The target was a bacterial spermidine N(1)-acetyltransferase, an enzyme that acetylates polyamines. Its site was a largely helical surface with adjoining loops and strands, and the binder was an antibody Fv.

Target sequence: MEIDLVHRRAEFQIIVAPDQQGKGIATRATRLALDYGFKVLNLHKIFLHVDKENAKAIHVYTKLGFQPEGELVDEFFANGQYRSVLRMYMLQKSYLNKA

Starting Fv: VH: EVQLVESGGGLVQPGGSLRLSCAASGFTISNNIMNWVRQAPGKGLEWVGEIIPKSFGSTTHYAESVKGRFTISRDDSKNSLYLQMNSLKTEDTAVYYCARQKGVGVSDPDDGDYSEPWGQGTTVTVSS VL: DIVMTQTPLSLSVTPGQPASISCKSSQSGLLGLLDFFLNWVLQKPGQSPQRLIYEVSNRDSGVPDRFSGSGSGTDFTLKISRVEAEDVGVYYCMQSADGYTFGQGTKLEIK

Folding the sequences together gives this model.
Amino acid sequence: MEIDLVHRRAEFQIIVAPDQQGKGIATRATRLALDYGFKVLNLHKIFLHVDKENAKAIHVYTKLGFQPEGELVDEFFANGQYRSVLRMYMLQKSYLNKA
Amino acid sequence: EVQLVESGGGLVQPGGSLRLSCAASGFTISNNIMNWVRQAPGKGLEWVGEIIPKSFGSTTHYAESVKGRFTISRDDSKNSLYLQMNSLKTEDTAVYYCARQKGVGVSDPDDGDYSEPWGQGTTVTVSS
Amino acid sequence: DIVMTQTPLSLSVTPGQPASISCKSSQSGLLGLLDFFLNWVLQKPGQSPQRLIYEVSNRDSGVPDRFSGSGSGTDFTLKISRVEAEDVGVYYCMQSADGYTFGQGTKLEIK
Repeated sequence: MEIDLVHRRAEFQIIVAPDQQGKGIATRATRLALDYGFKVLNLHKIFLHVDKENAKAIHVYTKLGFQPEGELVDEFFANGQYRSVLRMYMLQKSYLNKA
Repeated sequence: EVQLVESGGGLVQPGGSLRLSCAASGFTISNNIMNWVRQAPGKGLEWVGEIIPKSFGSTTHYAESVKGRFTISRDDSKNSLYLQMNSLKTEDTAVYYCARQKGVGVSDPDDGDYSEPWGQGTTVTVSS
Repeated sequence: DIVMTQTPLSLSVTPGQPASISCKSSQSGLLGLLDFFLNWVLQKPGQSPQRLIYEVSNRDSGVPDRFSGSGSGTDFTLKISRVEAEDVGVYYCMQSADGYTFGQGTKLEIK
């Protein structure tokens, strides 16, 4: 997680090794990151980046409560073409208002 | 009070069409994930499809068994969800429910409570 | 695609005795985040489904504390510490991350 305390925001990143998937590690890491970021660090905003073409990941992040805020056009080059990235965010107020 | 009321069910012949409605009250339907779920007589629950909030582009997703035949739409001015069913088959006979889904970290509740209600259901019978 | 498998499919329980229902998913698989989207739903006879448990272990408002959920990853359990007559119905585990996927249902009866 890259943290900016002046503006009270951070980028969320998580990678789980294939042989550790299915053990609830990603869920625990995500819950910890959101809880720690919003409740301990008092962050206002947590955001993430996802390949615009990764419809499944975008779908899951949407259901977690992340909302789109912008597209980073042609952000990286892969497989002979430029690919755009969707930036998605969650605000502290919305997270802390959940029971 | 959050409520969902389905209507539009009935008897239809195979190959026919039918449009189901779900009237929502107590919340803004376009801010929520909305689902259609069905239950054939004596069987378990089966997901039919969803529509995503307006702020996410109102995209729809469908179970493979209904893809290409069923269409989900929303009328924000009437706060209502619809299921257009075409090319109906006998296997589509079921009670159809609409259900509200709250995201895990939904930004702002616009309707007061966080419940995920189901409607009472409307019955569709496809029979010759 | 994700498959939710419940065991047992039928339970007959003496009032006051505990009941336990297992739910296994074919994958943790929606970016490993299934725990956020694991629900238990009850359909009482003649009624619409109603959610009991969300995010594995959180009881909905009005759900008695004799109901508890547990598990993580791909293995989840619903327990009823002391079954009462009003608990009869069909219990479904459900994932809600990518559409809804239901288990086969577990019918709970009083004997």

All structures and binding outcomes described here were computed, and none was measured. The prefixes H: and L: mark the binder's heavy and light chains, target residues carry no prefix, and numbering is sequential along each chain. Each step began from the parent, the best design up to that point.

Step 1 made the swap H:Y114L in CDR-H3, and predicted binding resembled that of the parent. An aromatic ring gave way to a branched aliphatic group, but neither design could be placed reliably on the target, so contacts offered no explanation.

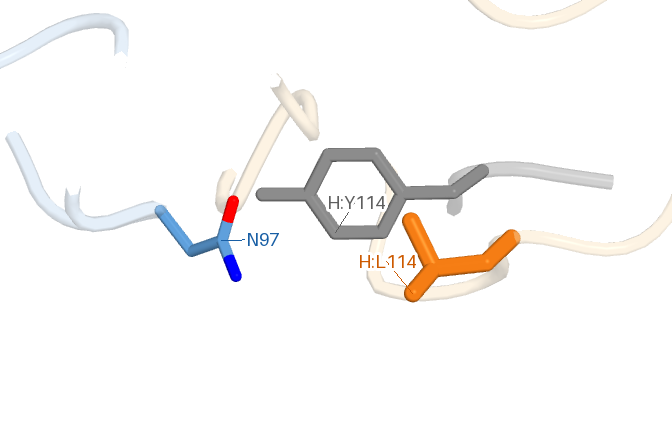
H:Y114L is shown with Asn97, with the old side chain in gray, the new one in orange and the target in blue. In every panel, a dashed line is a polar contact in that particular model; some don't hold up in repeat predictions, and the text doesn't count them.

Step 2 tried H:Y114P, and computed affinity stayed about level. Proline removed the phenol group and restricted the backbone, while the binding mode remained uncertain.

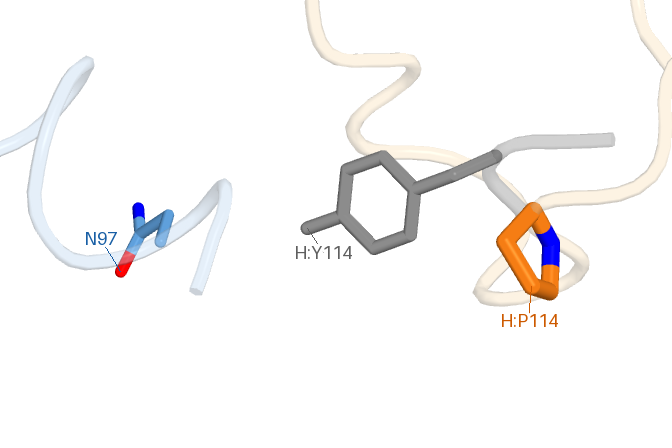
H:Y114P is shown with target Asn97.

In step 3, H:F56Y in CDR-H2 probably left recognition much the same, according to the model. The tyrosine could be located against Thr62, Phe66 and Gln67, but its added hydroxyl brought no evident advantage, and the swap was not kept.

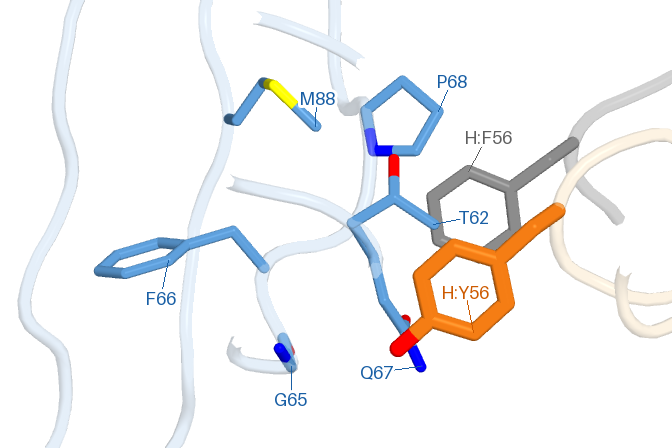
H:F56Y is shown with target Thr62, Phe66 and Gln67.

In step 4, L:D35T in CDR-L1 lowered predicted binding. The loop lost a negative charge, but without a dependable structure the cause could not be traced.

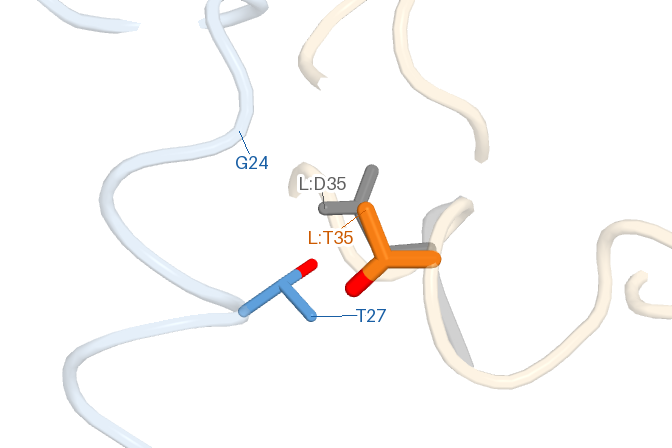
L:D35T is shown with target Gly24 and Thr27.

With H:E50R + H:Y114F in step 5, engagement was expected to be impaired. One swap reversed a charge in CDR-H2 and the other removed a hydroxyl. The geometry stayed unresolved, and neither could be blamed alone.

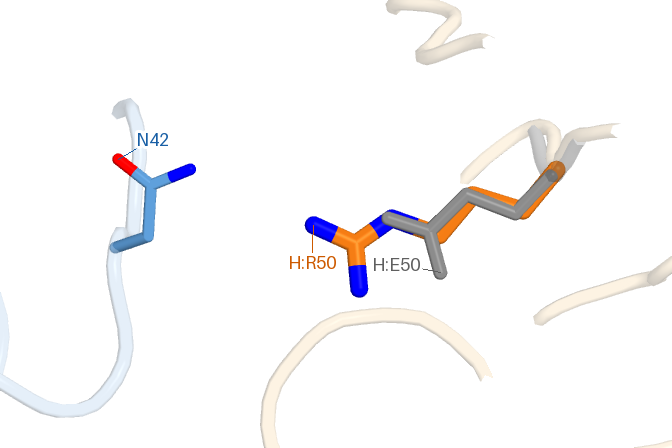
H:E50R is shown with target Asn42, with the parent overlaid on the variant's pose.

The H:F56P variant of step 6 roughly kept the parent's modelled interaction strength. Losing the aromatic ring seemed to cost little, although there were no trustworthy contacts to say why. The starting design remained the parent.

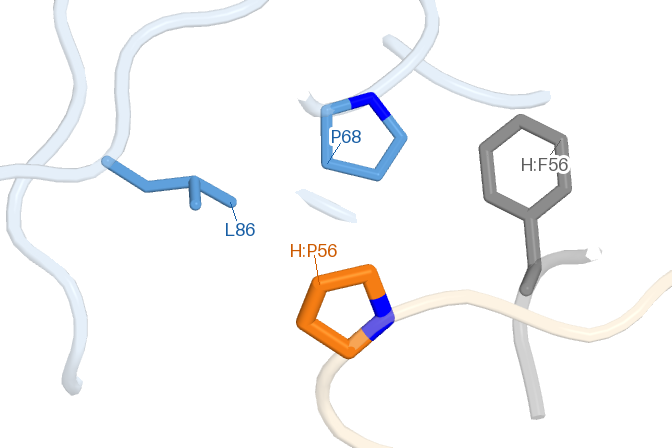
H:F56P is shown with target Pro68 and Leu86, with the parent overlaid on the variant's pose.

Step 7 combined H:G105F + L:L30F, and predicted binding far surpassed that of the parent. The Fv now took a defined position. Where glycine had offered no side chain, H:Phe105 in CDR-H3 lay against Thr30, Arg31, Leu34, Leu64, Met90 and Tyr95, and formed a main-chain hydrogen bond with the backbone of Leu64. In CDR-L1, L:Phe30 rested on Val60. Covering these largely nonpolar surfaces plausibly drove the gain, though the share of each swap was unknown. Both were carried forward.

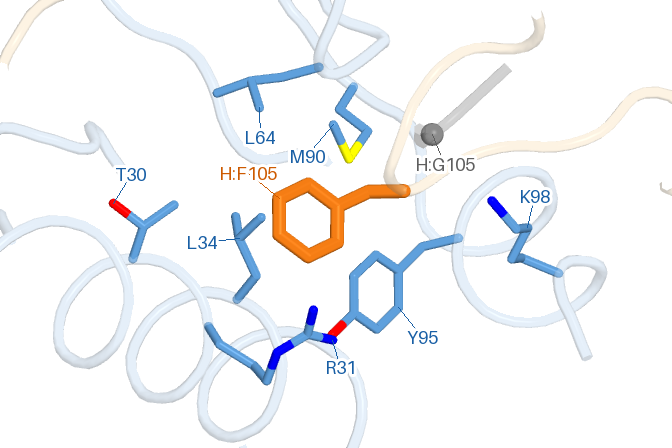
H:G105F is shown with target Leu34, Leu64, Met90 and Tyr95.

For L:F36Q in step 8, computed affinity fell. The CDR-L1 phenylalanine had covered Thr27, Thr30, Arg31 and Leu64. Glutamine still reached Thr27 and Leu64 and hydrogen-bonded to Arg31, but it left Thr30, and hydrogen bonds around H:Ser107 also shifted. A polar bond apparently could not replace the broad face of the ring.

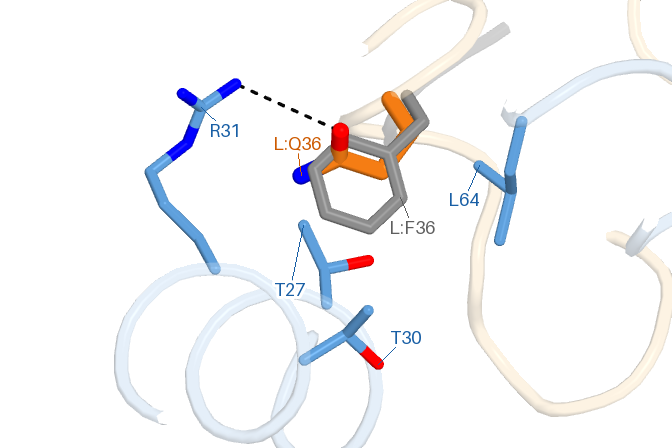
L:F36Q is shown with target Thr27, Thr30, Arg31 and Leu64.

In step 9, the model indicated that H:Q101D in CDR-H3 probably impaired recognition. Glutamine had lain against Lys63, whereas aspartate formed a salt bridge with it. Meanwhile H:Glu50 lost its own bridge to that lysine, and H:Ser107 lost a backbone bond to Ser94. The new acid may have merely displaced an existing partner.

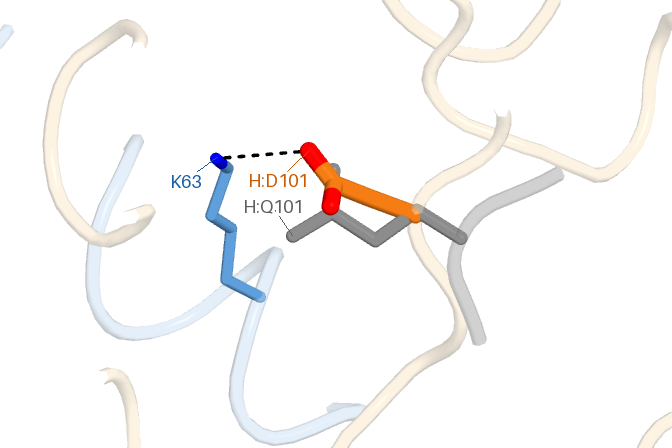
H:Q101D is shown with target Lys63.

In step 10, L:F36W + L:D98Q reduced predicted binding. The bulkier tryptophan kept most of phenylalanine's neighbors but lost Thr30. In CDR-L3, aspartate had hydrogen-bonded to His59, which glutamine only grazed, and L:Leu31 came away from Ala57 and Val60. Either swap could have loosened the fit of the light chain.

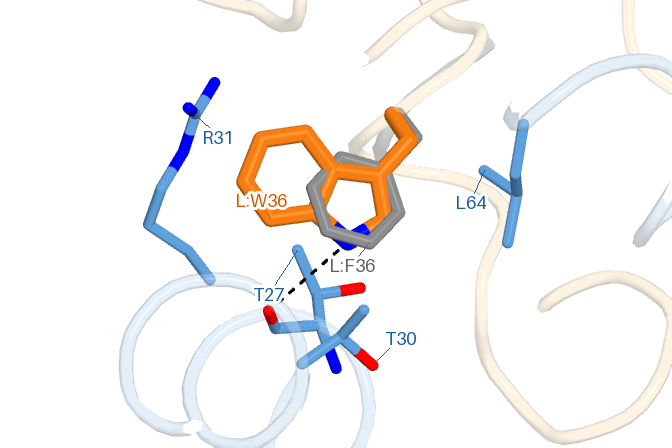
L:F36W is shown with target Thr27, Thr30, Arg31 and Leu64.

With H:P109Y in step 11, engagement was expected to be preserved. The CDR-H3 proline had scarcely reached Asn97. Tyrosine made a hydrogen bond to Ser94, but H:Ser107 lost its backbone bond to the same residue. Gains and losses seemed to cancel, and the parent was retained.

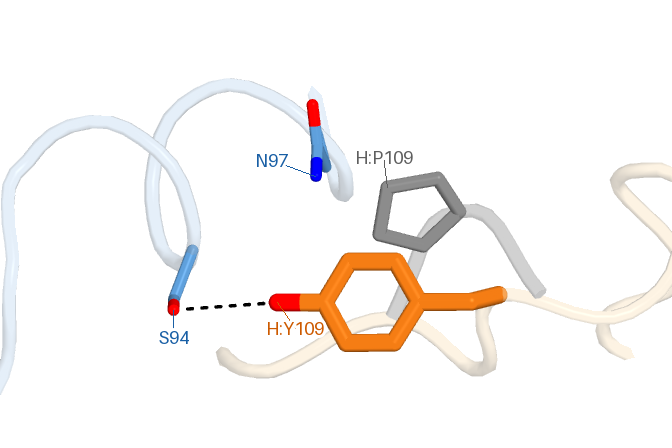
H:P109Y is shown with target Ser94 and Asn97.

Step 12 introduced H:F56N, and the modelled interaction gained strength. Phenylalanine had leaned on Thr62, Phe66, Gln67 and Pro68. Asparagine stayed against Thr62 and Gln67 while hydrogen-bonding to Thr62 and the backbone of Phe66. A short amide probably satisfied these polar groups in a way that phenylalanine, tyrosine and proline could not, although the last two had been tried in an earlier parent. The swap was kept.

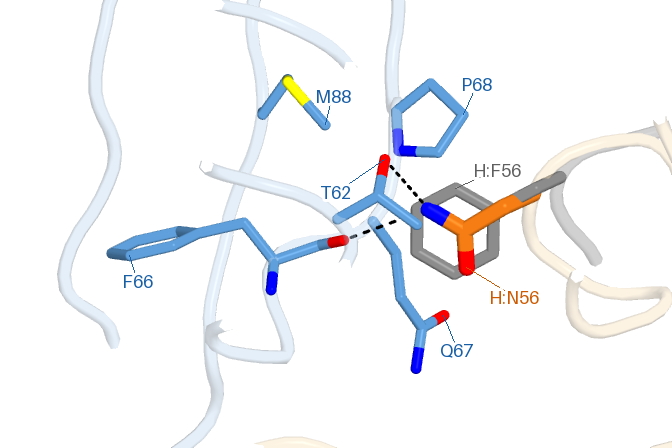
H:F56N is shown with target Thr62, Phe66, Gln67 and Pro68.

In step 13, predicted binding by the H:Q101W variant trailed far behind that of the parent. Tryptophan touched Lys63 as glutamine had, and even added a hydrogen bond to its backbone. These contacts did not explain the large loss, though the indole may have been too bulky for the space.

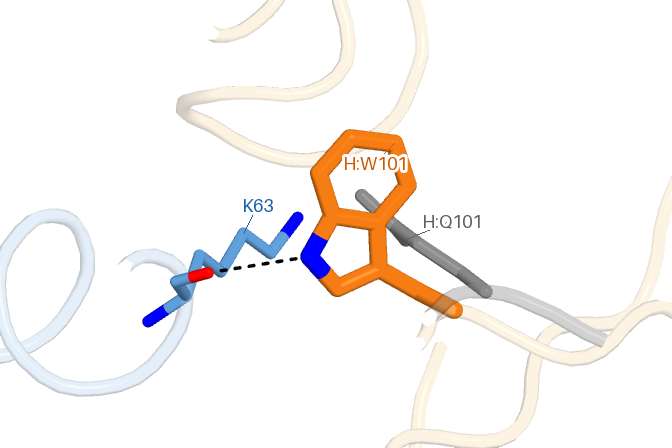
H:Q101W is shown with target Lys63.

For H:F105L + L:F30M in step 14, computed affinity was about unchanged. Leucine gave up Thr30, Arg31 and Leu34 but held Leu64, Met90, Tyr95 and the backbone bond. Methionine kept Val60 and reached Lys56, while L:Glu55 gained a salt bridge to Lys98. Aromatic rings thus seemed dispensable here when other hydrophobic groups took their place, but the parent kept both phenylalanines.

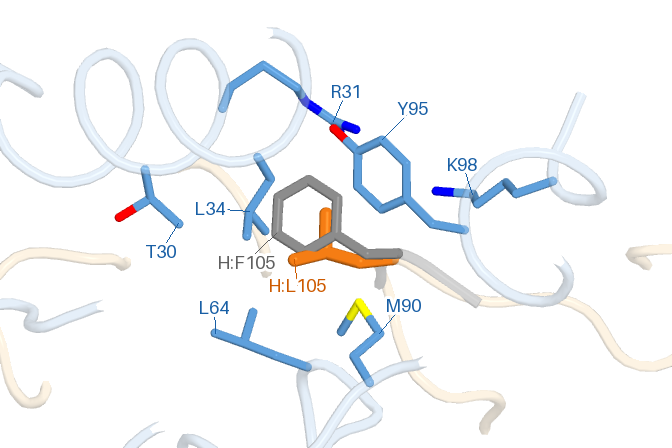
H:F105L is shown with target Leu34, Leu64, Met90 and Tyr95.

In step 15, H:I33E in CDR-H1 probably weakened recognition, as modelled. Isoleucine's nonpolar contact with Lys63 became a salt bridge, H:Gln101 switched from packing against the lysine to hydrogen-bonding with it, and H:Tyr114 lost its bond to the Asn97 backbone. Stripping water from a carboxylate is costly, and a lysine already paired with H:Glu50 may have offered little in return.

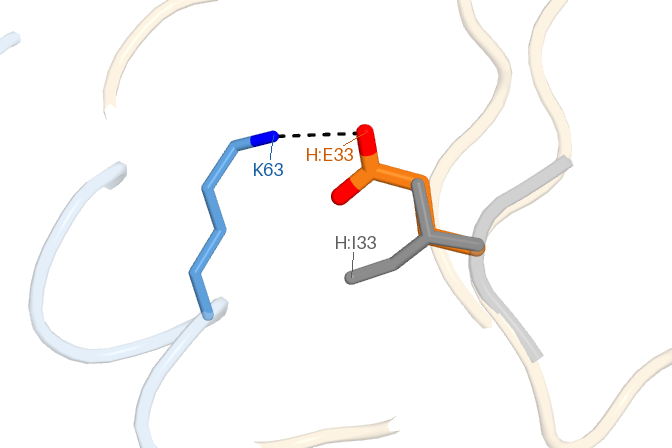
H:I33E is shown with target Lys63.

In step 16, H:G103Q in CDR-H3 raised predicted binding. Glycine had only brushed Lys63, Leu64 and Gly65. Glutamine lay along Lys63 and Gly65 and hydrogen-bonded to the backbone of Thr62, while its own backbone bonded to Lys98. Elsewhere, H:Ile52 met Thr62 and L:Asp98 formed a salt bridge with Lys56. The neutral side chain appeared to fill unused space, and this variant became the parent.

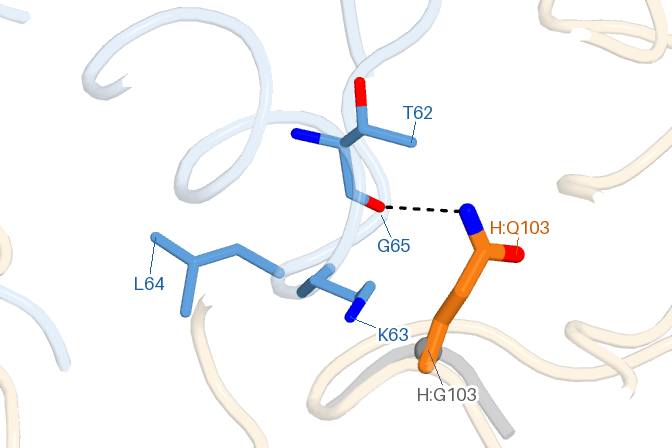
H:G103Q is shown with target Thr62, Lys63, Leu64 and Gly65.

With H:E50L in step 17, engagement was expected to be severely impaired. Glutamate had supplied a hydrogen bond to His59 and a salt bridge to Lys63. Leucine's side chain could make neither, and the Fv could no longer be placed with confidence, suggesting that the acid served as an anchor.

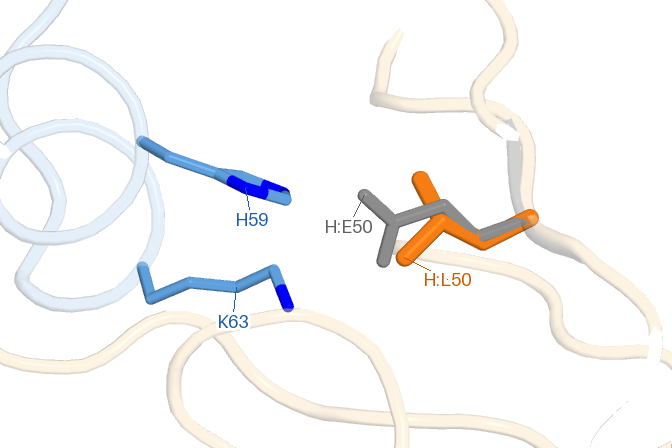
H:E50L is shown with target His59 and Lys63, with the variant overlaid on the parent's pose.

The best design overall was that of step 16, carrying H:F56N + H:G103Q + H:G105F + L:L30F. Its predicted binding was far better than that of the start, although the interface was modelled with only moderate confidence.

Final Fv: VH: EVQLVESGGGLVQPGGSLRLSCAASGFTISNNIMNWVRQAPGKGLEWVGEIIPKSNGSTTHYAESVKGRFTISRDDSKNSLYLQMNSLKTEDTAVYYCARQKQVFVSDPDDGDYSEPWGQGTTVTVSS VL: DIVMTQTPLSLSVTPGQPASISCKSSQSGFLGLLDFFLNWVLQKPGQSPQRLIYEVSNRDSGVPDRFSGSGSGTDFTLKISRVEAEDVGVYYCMQSADGYTFGQGTKLEIK

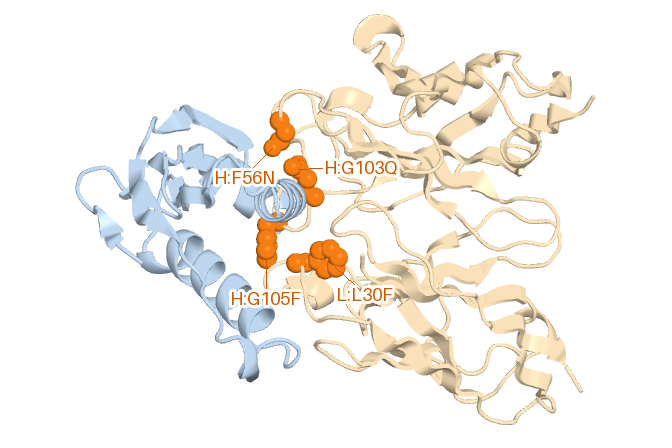
The whole complex is shown with the target in pale blue, the binder in pale orange and the side chains that differ from the start as orange spheres.

Taken together, the predictions favored hydrophobic cover for the target's helices: phenylalanine at H:105 against Leu64, Met90 and Tyr95, and at L:30 against Val60, with leucine and methionine serving about equally as a pair. At L:36 they favored phenylalanine, since glutamine fared worse, as did tryptophan when combined with the loss of L:Asp98. Along the stretch from Thr62 to Gln67, they preferred neutral amides able to bond to the target backbone, namely H:Asn56 and H:Gln103. Around Lys63 they favored a single acidic partner, H:Glu50, flanked by uncharged H:Ile33 and H:Gln101. The changes they argued against were removing that acid, adding another beside the lysine and placing a bulky ring at H:101.